# An antibody Fv against the helix and strand face of yeast uS5m

The binder covered a surface where a helix lay beside beta strands, presenting aliphatic and aromatic side chains with a few charged ones nearby. This surface belonged to the S5 DRBM domain of the small ribosomal subunit protein uS5m from Saccharomyces cerevisiae.

Target sequence: LTMKPLVMKRVSNQTGKGKIASFYALVVVGDKNGMVGLGEGKSREEMSKAIFKAHWDAVRNLKEI

Starting Fv: VH: QVQLVQSGAEVKKPGASVKVSCKGSGYTFTLYFIHWVRQAPGQRLEWIGEILPGDGYPRYNQKFKGRVTLTVDISASTAYMELSSLRSEDTAVYYCARMLIPFFPDIIWGQGTLVTVSS VL: DVVMTQSPLSLPVTPGEPASISCRSSQSLKDSYYGYLLNWYLQKPGQSPQLLIYGASNRASGVPDRFSGSGSGTDFTLKISRVEAEDVGVYYCMQGLEYPLTFGQGTKVEIK

Here is the predicted structure of the unmutated complex.
């Protein structure tokens, strides 16, 4: 499988304790043979963890097209 | 072709600063991390830090304790690593590398930039 | 920081013979989804590092099948089933689980 990022952003949300940052990733995975999956992930810790979750989400969503 | 091209070799005196550039081409520059790694003569590879050009927020190896600054110029598709208060032990080849995540196989390395620090 | 320790640091080999390189980490490199976050790189003389193995056991694209990776927990091994002259250089393991990313000392493989 190959993975390509589509969106990578830092998101700030206002809370009662002030602003909380979170990281968002949207990725696409494919096997170069008609299977494609789209996945998204979030993490309050770091972008790489958001990417990990997005990749796993994309693999779960693999569909033939 | 995906390519990372770094600036040329530098010779510096102790206490000076150096700024190494890394120009990316052939891909969407804002969507991939640029990592910086160095290798002193006869020493292991050492991770300096990373930056995602699209969000502009760097992460640093604490070993460098505020001596390193990572920046990007998105319009020029170029990442920069500036290391200040140079010491002789900072003599090394400095590499940039494009990665999405460290364990994934889609990794591209720049050619390296020799920085020599000598009195 | 996660400490990565390689052995041997120098490995003279005869062409056609096998080679084996050990890498140990100071903590488990297991990720709950991706398995072990351990890469192997080869740096040929005068070149940038190139990826050989990712995720402890997966060969990168274009890497010959004489290269194989194995291991679990904290103990990992790179094997070259039959060393060729083009395989000379310094081999590094790298962990990708925790920041800062850290490398082993390197293993210099050379023809004797």
């Amino acid at each position: 499988l190959t993975m390509k990022p589509l969106v990578m952003k830092r998101v700030s949300n206002q809370t009662g304790k002030g602003k909380i940052a979170s990281f968002y990733a949207l990725v696409v995975v494919g096997d170069k043979n008609g299977m494609v999956g789209l996945g998204e992930g979030k993490s309050r810790e770091e972008m790489s963890k958001a990417i990990f979750k997005a990749h796993w989400d994309a693999v779960r969503n693999l569909k033939e097209i | 072709q995906v390519q990372l091209v770094q600036s040329g070799a530098e010779v510096k005196k102790p206490g000076a600063s150096v700024k190494v550039s890394c120009k990316g081409s052939g891909y969407t520059f804002t969507l991939y991390f640029i990592h910086w790694v160095r290798q002193a003569p006869g020493q292991r590879l050492e991770w300096i830090g990373e930056i995602l050009p699209g969000d502009g927020y760097p992460r640093y190896n604490q070993k460098f304790k505020g001596r390193v600054t990572l920046t990007v110029d998105i319009s020029a598709s170029t990442a920069y690593m500036e290391l200040s208060s140079l010491r002789s032990e900072d003599t090394a080849v400095y590499y940039c590398a494009r990665m999405l995540i460290p364990f994934f196989p889609d990794i591209i390395w720049g050619q390296g930039t020799l920085v020599t620090v000598s009195s | 920081d996660v400490v990565m320790t390689q052995s041997p640091l120098s490995l003279p080999v005869t062409p056609g013979e096998p080679a084996s390189i050990s890498c140990r980490s100071s903590q488990s490199l297991k990720d709950s989804y991706y398995g072990y976050l351990l890469n192997w790189y080869l740096q040929k003389p005068g070149q940038s590092p190139q990826l050989l193995i990712y995720g402890a056991s997966n060969r990168a694209s274009g890497v010959p099948d004489r290269f194989s990776g194995s291991g679990s927990g904290t103990d990992f091994t790179l094997k070259i089933s039959r060393v060729e002259a083009e395989d000379v250089g310094v081999y590094y393991c790298m962990q990708g689980l925790e920041y800062p990313l850290t490398f082993g000392q390197g293993t210099k493989v050379e023809i004797k």

All structures and outcomes here were computed, and remain predictions that no measurement has verified. Binder residues carry H: for the heavy chain or L: for the light chain, and target residues have no prefix. Numbering is sequential along each chain and follows no antibody scheme. Each candidate was made from the template, meaning the best design up to that point.

## CDR-H3 and the neighbouring heavy-chain loops

The first candidate carried H:p.Leu100Glu, replacing a CDR-H3 leucine that lay against Met3, Pro5 and Met8 on the strands and Ile51 on the helix. Predicted binding was greatly weakened relative to the template. No reliable pose emerged, probably because a carboxylate is costly to bury among nonpolar side chains.

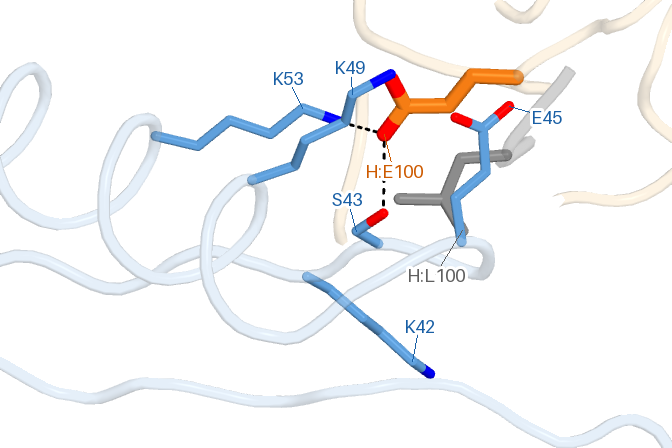
H:p.Leu100Glu with the template overlaid on the candidate's pose, showing the old side chain in gray, the new in orange, and target Lys42, Ser43, Glu45, Lys49 and Lys53 in blue. Only one of the repeated predictions is pictured each time, with dashes for its possible hydrogen bonds; the text goes by what most predictions agree on, which may be fewer bonds.

Next, H:p.Tyr57Gln changed a CDR-H2 residue resting on Arg10, and H:p.Ile101Leu changed one touching Ser48, Ile51 and Phe52. This variant was predicted to be neither stronger nor weaker, so the template stayed. H:Gln57 still met Arg10, while H:Leu101 kept Ser48 and Ile51 but missed Phe52.

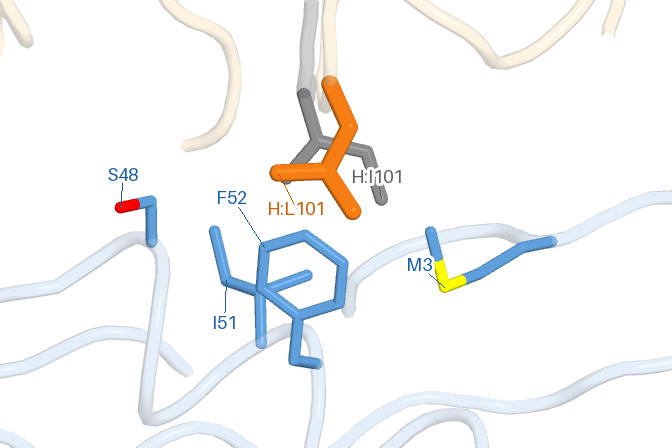
H:p.Ile101Leu with target Met3, Ser48, Ile51 and Phe52.

H:p.Ile101Leu was then made alone, at the same site against the helix. This form was predicted to grip slightly more tightly and became the template. The leucine retained Ser48, Ile51 and Phe52 and also reached Met3. Moving the side chain's branch one carbon outward may have helped it span helix and strand.

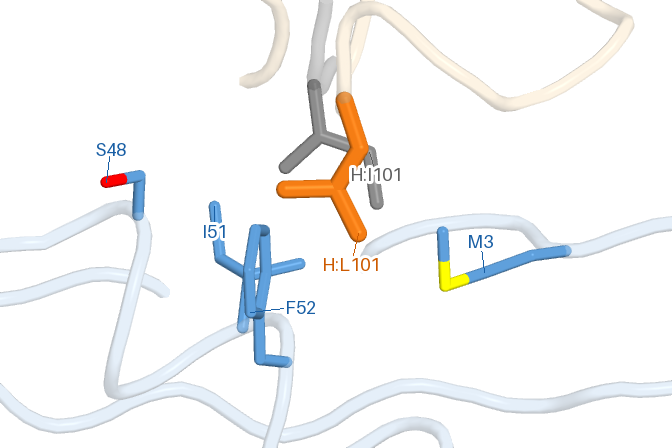
H:p.Ile101Leu among target Met3, Ser48, Ile51 and Phe52.

H:p.Phe103Tyr added a hydroxyl to a CDR-H3 ring that leaned on Phe52. Computed binding weakened slightly, and the replacement was dropped. The tyrosine made no lasting target contact, and H:Leu101 also lost Phe52, although L:Tyr33 gained it. A polar tip may have suited this nonpolar contact poorly.

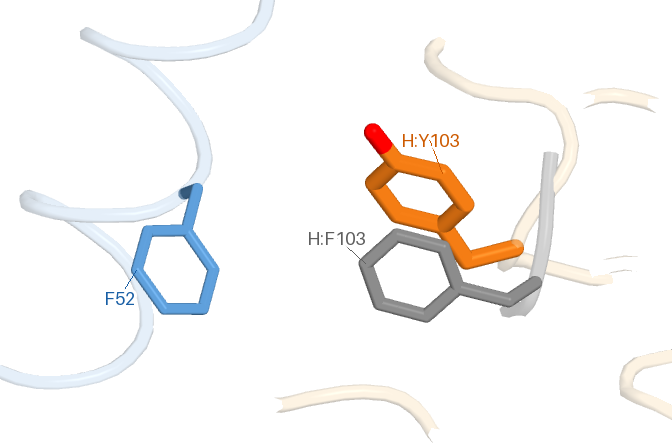
H:p.Phe103Tyr with target Phe52.

One candidate combined H:p.Tyr32Trp, H:p.Asp55Tyr and H:p.Tyr57Trp. H:Tyr32 had rested on Pro5 and H:Tyr57 on Arg10, while H:Asp55 only grazed Arg10, Phe23 and Met47. The variant was modelled as a far weaker binder, with no dependable placement. The larger rings may have crowded CDR-H1 and CDR-H2, but their effects could not be separated.

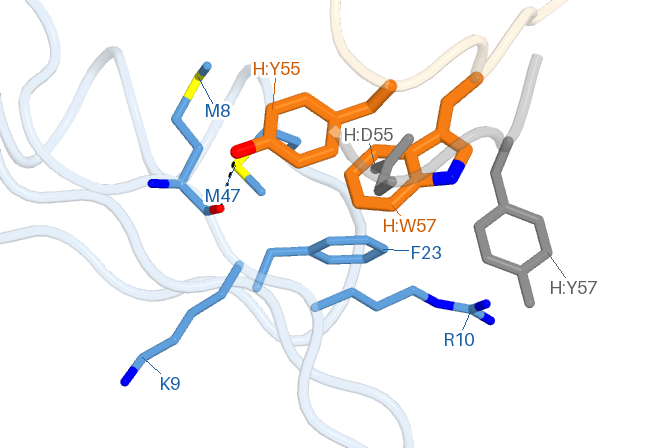
H:p.Tyr57Trp and H:p.Asp55Tyr with target Met8, Lys9, Arg10, Phe23 and Met47.

H:p.Phe103Val exchanged the ring against Phe52 for a small branched side chain. This form was expected to hold about as tightly and was not adopted. Valine still touched Phe52, though H:Tyr57 slipped off Arg10. Taken with the tyrosine result, this suggested that nonpolar character mattered more here than aromaticity.

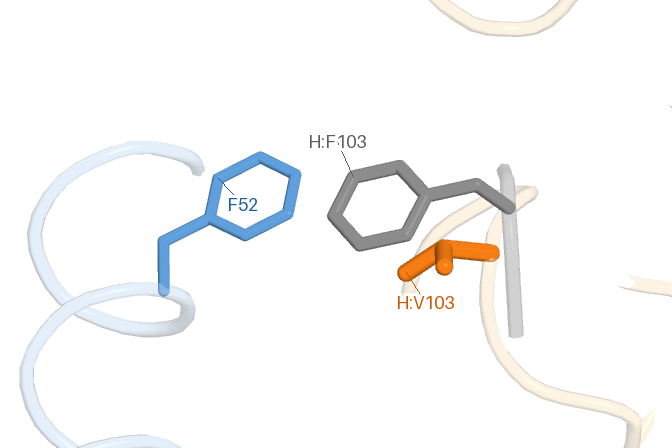
H:p.Phe103Val with target Phe52.

## CDR-L1, CDR-H3 and the aromatic side of the helix

H:p.Tyr57Gln, at the Arg10 contact, was paired with L:p.Tyr34Phe in CDR-L1. L:Tyr34 had lain against Phe52 and His55, hydrogen bonding to His55 and the backbone of Phe52 and Trp56. Predicted binding fell far below the template's, and the pose was uncertain. Losing the hydroxyl's bonds was a plausible cause in this setting, though that replacement was not isolated.

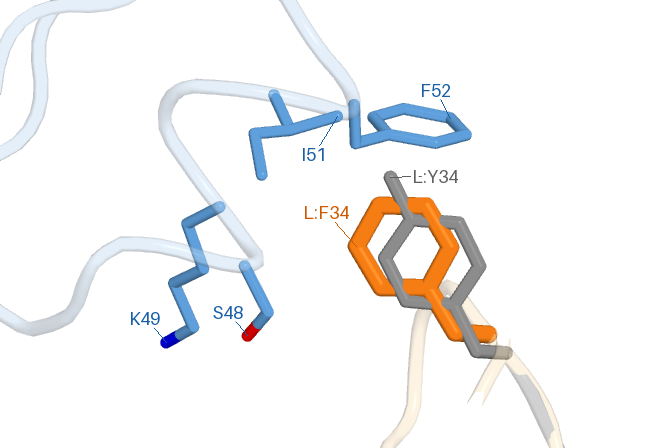
L:p.Tyr34Phe with target Ser48, Lys49, Ile51 and Phe52, the template overlaid on the candidate's pose.

The next candidate changed the same two tyrosines through H:p.Tyr57Gln and L:p.Tyr34Thr, and added H:p.Phe33Tyr at a ring touching Met47. It was computed to be about as strong a binder as the template, which stayed. H:Tyr33 kept Met47, H:Gln57 kept Arg10, and L:Thr34 touched only Phe52. Neighbouring L:Tyr33 gained Phe52 and a hydrogen bond to His55, perhaps compensating for the shorter residue, while H:Arg59 lost its salt bridge to Glu46.

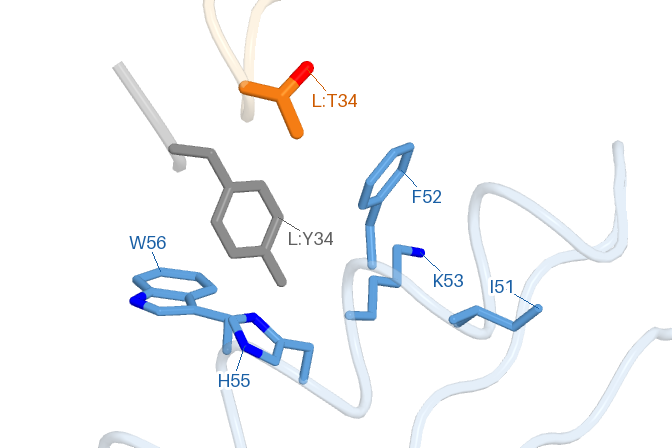
L:p.Tyr34Thr with target Ile51, Phe52, Lys53, His55 and Trp56.

H:p.Phe104Tyr added a hydroxyl to a ring touching Met3 and His55, while L:p.Tyr34Phe removed the one bonded to the helix. This form was predicted to grip more tightly, and both replacements entered the template. H:Tyr104 lay against Met3 and hydrogen bonded to its backbone, and L:Phe34 stayed on Phe52 and His55. The new backbone bond may have anchored an arrangement in which a plain ring suited CDR-L1.

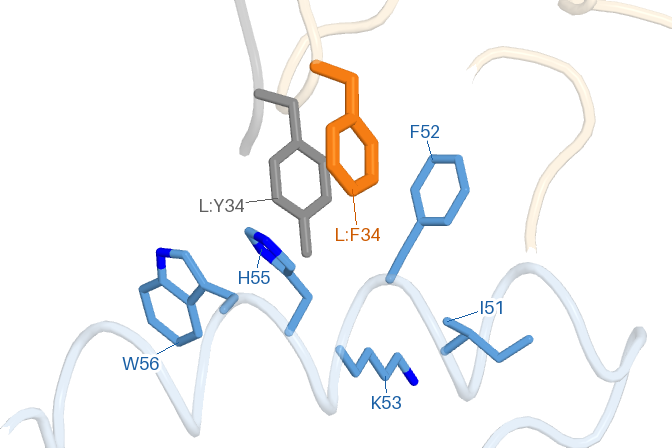
L:p.Tyr34Phe with target Ile51, Phe52, Lys53, His55 and Trp56.

H:p.Tyr104Leu then replaced the tyrosine bonded to Met3. Modelled binding weakened relative to the template. Leucine only brushed Met3, and H:Leu100 lost Met8 and Ile51, although H:Asp106 gained a salt bridge with Lys4. The tyrosine's reach and hydroxyl probably helped seat the whole loop.

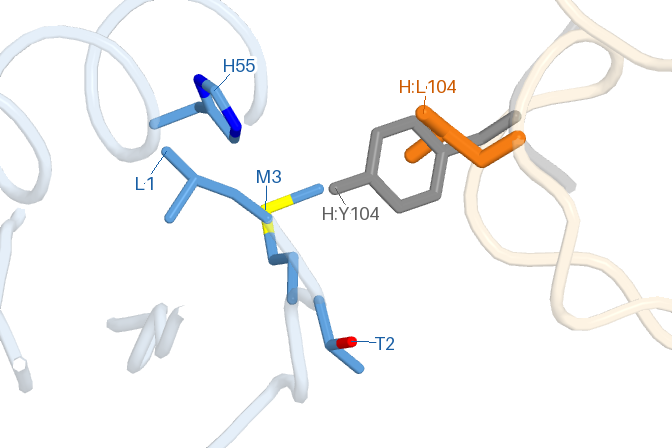
H:p.Tyr104Leu with target Leu1, Thr2, Met3 and His55.

## The strands and the Met47 patch

H:p.Phe33Leu shrank the residue on Met47, and H:p.Leu100Tyr enlarged the one among Met3, Pro5, Met8 and Ile51. The variant was predicted to be a much weaker binder and had no settled pose. Tyrosine may have been too bulky for the space between strand and helix, though losing the ring on Met47 could also have contributed.

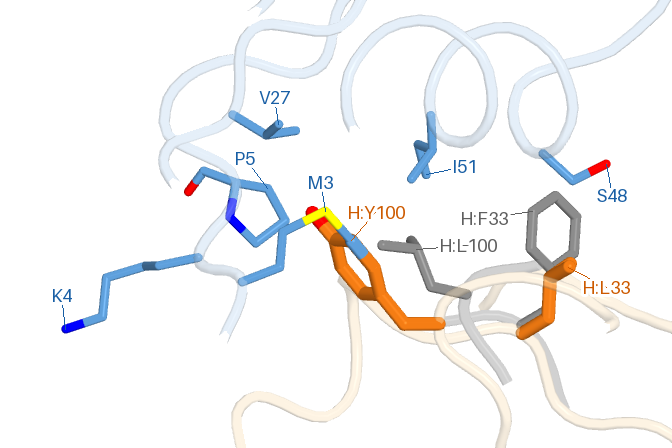
H:p.Leu100Tyr and H:p.Phe33Leu with target Met3, Lys4, Pro5, Val27, Ser48 and Ile51, the template overlaid on the candidate's pose.

H:p.Leu100Ile put an isomer into that same space, alongside H:p.Tyr57Gln at Arg10 and L:p.Tyr36Asn at a position without regular target contact. The predicted grip was about as tight, and the template was retained. H:Ile100 held Met3, Pro5 and Ile51 but not Met8, H:Gln57 skimmed Arg10, and L:Asn36 stayed clear. An aliphatic residue of leucine's size seemed acceptable, possibly helped by new contacts from H:Tyr104 to Thr2 and H:Asp106 to Lys4.

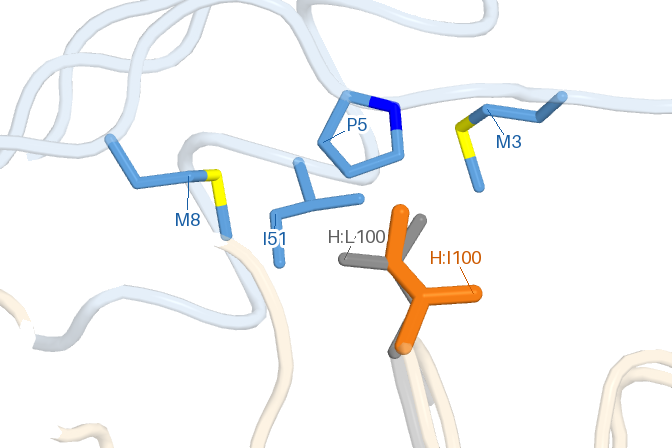
H:p.Leu100Ile with target Met3, Pro5, Met8 and Ile51.

H:p.Leu31Lys altered a CDR-H1 leucine lying along Pro5, Leu6, Val7 and Met8. It came with H:p.Phe103Tyr at the Phe52 contact and H:p.Tyr104Phe at the Met3 backbone bond. Computed binding was greatly weakened, with no trustworthy pose. The candidate put a charge on a nonpolar stretch, removed a bonding hydroxyl and repeated a mildly unfavourable replacement, so the cause may have been shared.

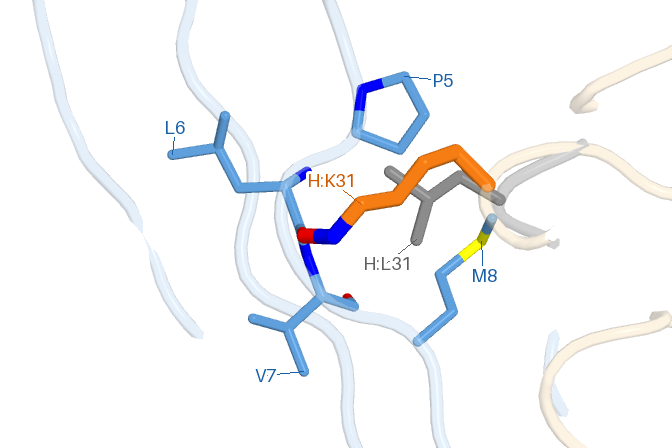
H:p.Leu31Lys with target Pro5, Leu6, Val7 and Met8.

H:p.Phe33Glu and H:p.Tyr57Asp put acids in place of the rings on Met47 and Arg10, respectively. This variant was modelled as by far the weaker binder and could not be placed reliably. Aspartate could in principle pair with Arg10, but any such benefit was probably outweighed by setting a charge against methionine.

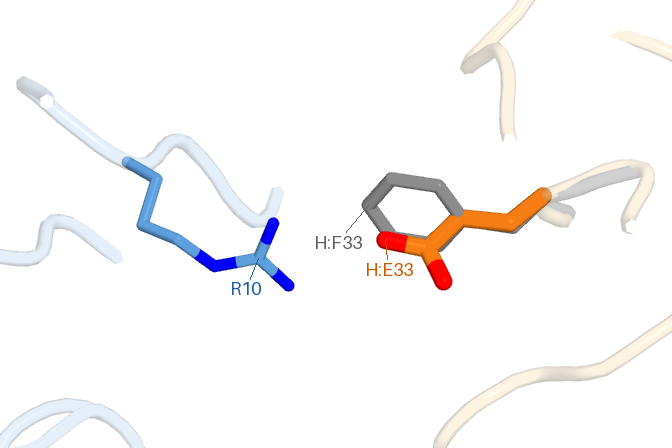
H:p.Phe33Glu with target Arg10, the template overlaid on the candidate's pose.

H:p.Leu31Glu, at the contact running from Pro5 to Met8, was combined with H:p.Tyr104Phe at Met3. This form was predicted to grip far less tightly, and its pose was unresolved. The strand may have disfavoured either charge. However, both candidates with a charge there also paired H:Phe104 with L:Phe34, a combination that had already fared badly with H:Leu31 intact.

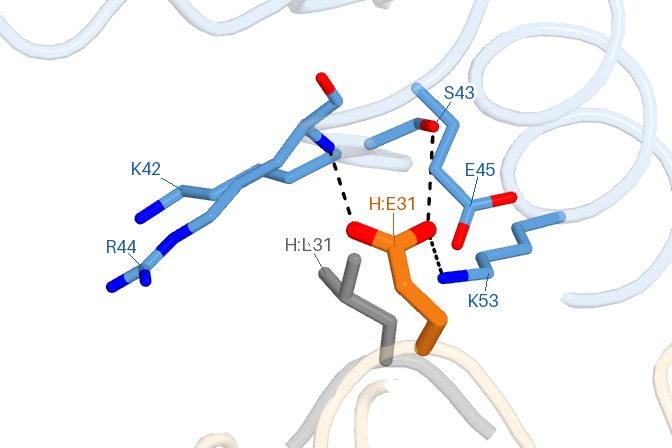
H:p.Leu31Glu with target Lys42, Ser43, Arg44, Glu45 and Lys53, the template overlaid on the candidate's pose.

H:p.Phe33Trp enlarged the ring on Met47. Predicted binding weakened relative to the template. Tryptophan kept Met47 and reached Ile51, but H:Leu100 lost Met8 and Ile51, and H:Leu101 lost Ile51 too. The indole apparently gained its contact by displacing CDR-H3.

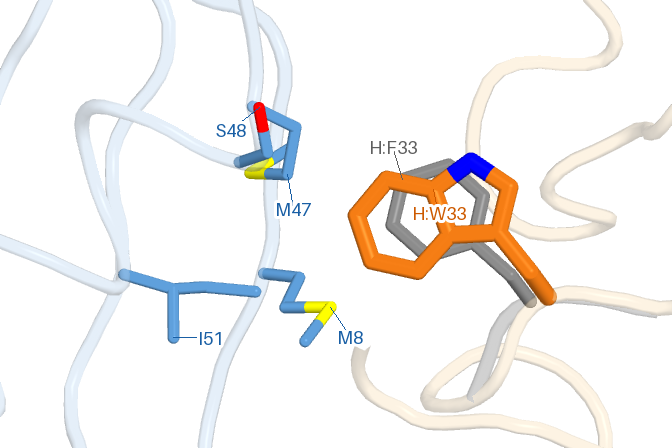
H:p.Phe33Trp with target Met8, Met47, Ser48 and Ile51.

## The light-chain loops and the rim

L:p.Phe34Tyr returned the hydroxyl to the ring on Phe52 and His55. The variant was computed to be a far weaker binder, so phenylalanine stayed. The tyrosine hydrogen bonded to His55 and the Trp56 backbone, yet H:Leu31 lost Val7 and Met8, and H:Leu101 lost Ser48. With other contacts gained as well, the size of the drop was not explained. Possibly L:Tyr34 and H:Tyr104 each favoured a different seating of the Fv.

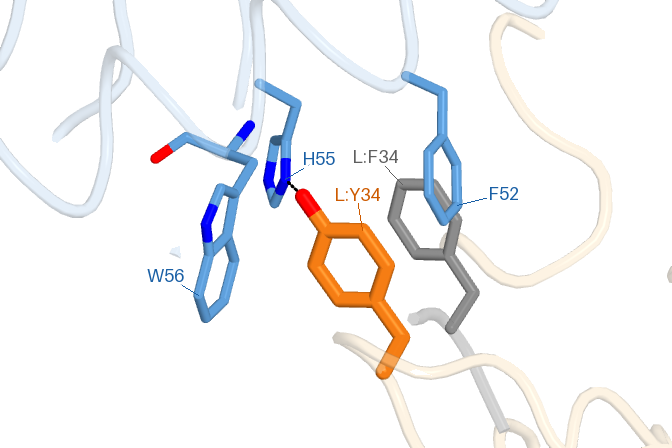
L:p.Phe34Tyr with target Phe52, His55 and Trp56.

H:p.Tyr57Gln, at the Arg10 contact, was joined by H:p.Pro105Glu in CDR-H3 and L:p.Leu97Tyr in CDR-L3, where neither old residue consistently met the target. This form was predicted to grip slightly more tightly and became the template. H:Gln57 only grazed Arg10, and the other two made no lasting contact. These contacts did not explain the gain, and no single replacement could be credited.

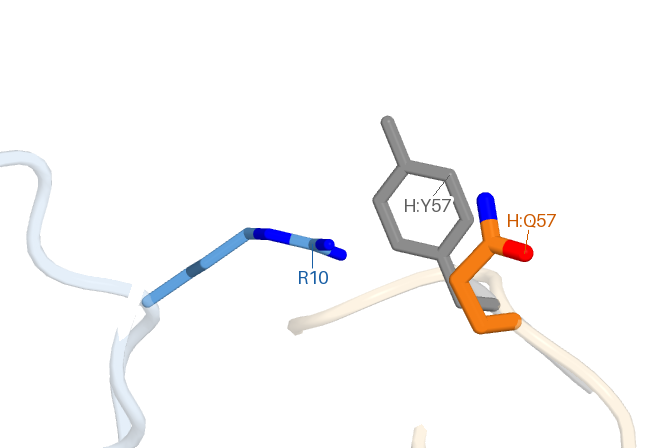
H:p.Tyr57Gln with target Arg10.

## The interface as a whole

That candidate was the best overall. It carried H:p.Tyr57Gln, H:p.Ile101Leu, H:p.Phe104Tyr, H:p.Pro105Glu, L:p.Tyr34Phe and L:p.Leu97Tyr. Its predicted binding was far better than the starting design's, with moderate confidence in the modelled interface.

Final Fv: VH: QVQLVQSGAEVKKPGASVKVSCKGSGYTFTLYFIHWVRQAPGQRLEWIGEILPGDGQPRYNQKFKGRVTLTVDISASTAYMELSSLRSEDTAVYYCARMLLPFYEDIIWGQGTLVTVSS VL: DVVMTQSPLSLPVTPGEPASISCRSSQSLKDSYFGYLLNWYLQKPGQSPQLLIYGASNRASGVPDRFSGSGSGTDFTLKISRVEAEDVGVYYCMQGYEYPLTFGQGTKVEIK

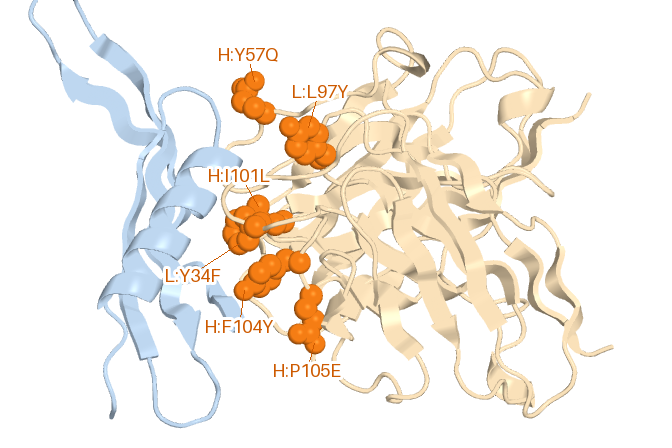
The final complex, with the target in pale blue, the binder in pale orange and side chains that differ from the start as orange spheres.

The predictions favoured a closely fitted nonpolar centre. H:Leu100 and H:Leu101 bridged the strands and helix, H:Leu31 and H:Tyr32 covered the region around Pro5, and H:Phe33 and H:Leu52 met Met47. Position H:100 suited a medium aliphatic residue, H:33 a single aromatic ring, and H:103 either phenylalanine or valine against Phe52.

They also favoured H:Tyr104 together with L:Phe34. In the final model, H:Tyr104 lay on Met3 and hydrogen bonded to His55 and the Leu1 backbone, L:Phe34 covered Phe52 and His55, and L:Tyr33 engaged His55 and Trp56. Charges were accommodated where they had partners, H:Asp55 with Arg10 and H:Arg59 with Glu46, and nearby H:57 accepted tyrosine or glutamine.

The predictions argued against glutamate at H:100, tryptophan at H:33, tyrosine at H:103 and leucine at H:104. Less certainly, because other replacements accompanied them, they disfavoured charges at H:31 or H:33, a ring at H:100 and extra bulk in CDR-H2. Positions H:104 and L:34 were best chosen together, since every candidate with phenylalanine at both, or tyrosine at both, was predicted to bind far more weakly than its template.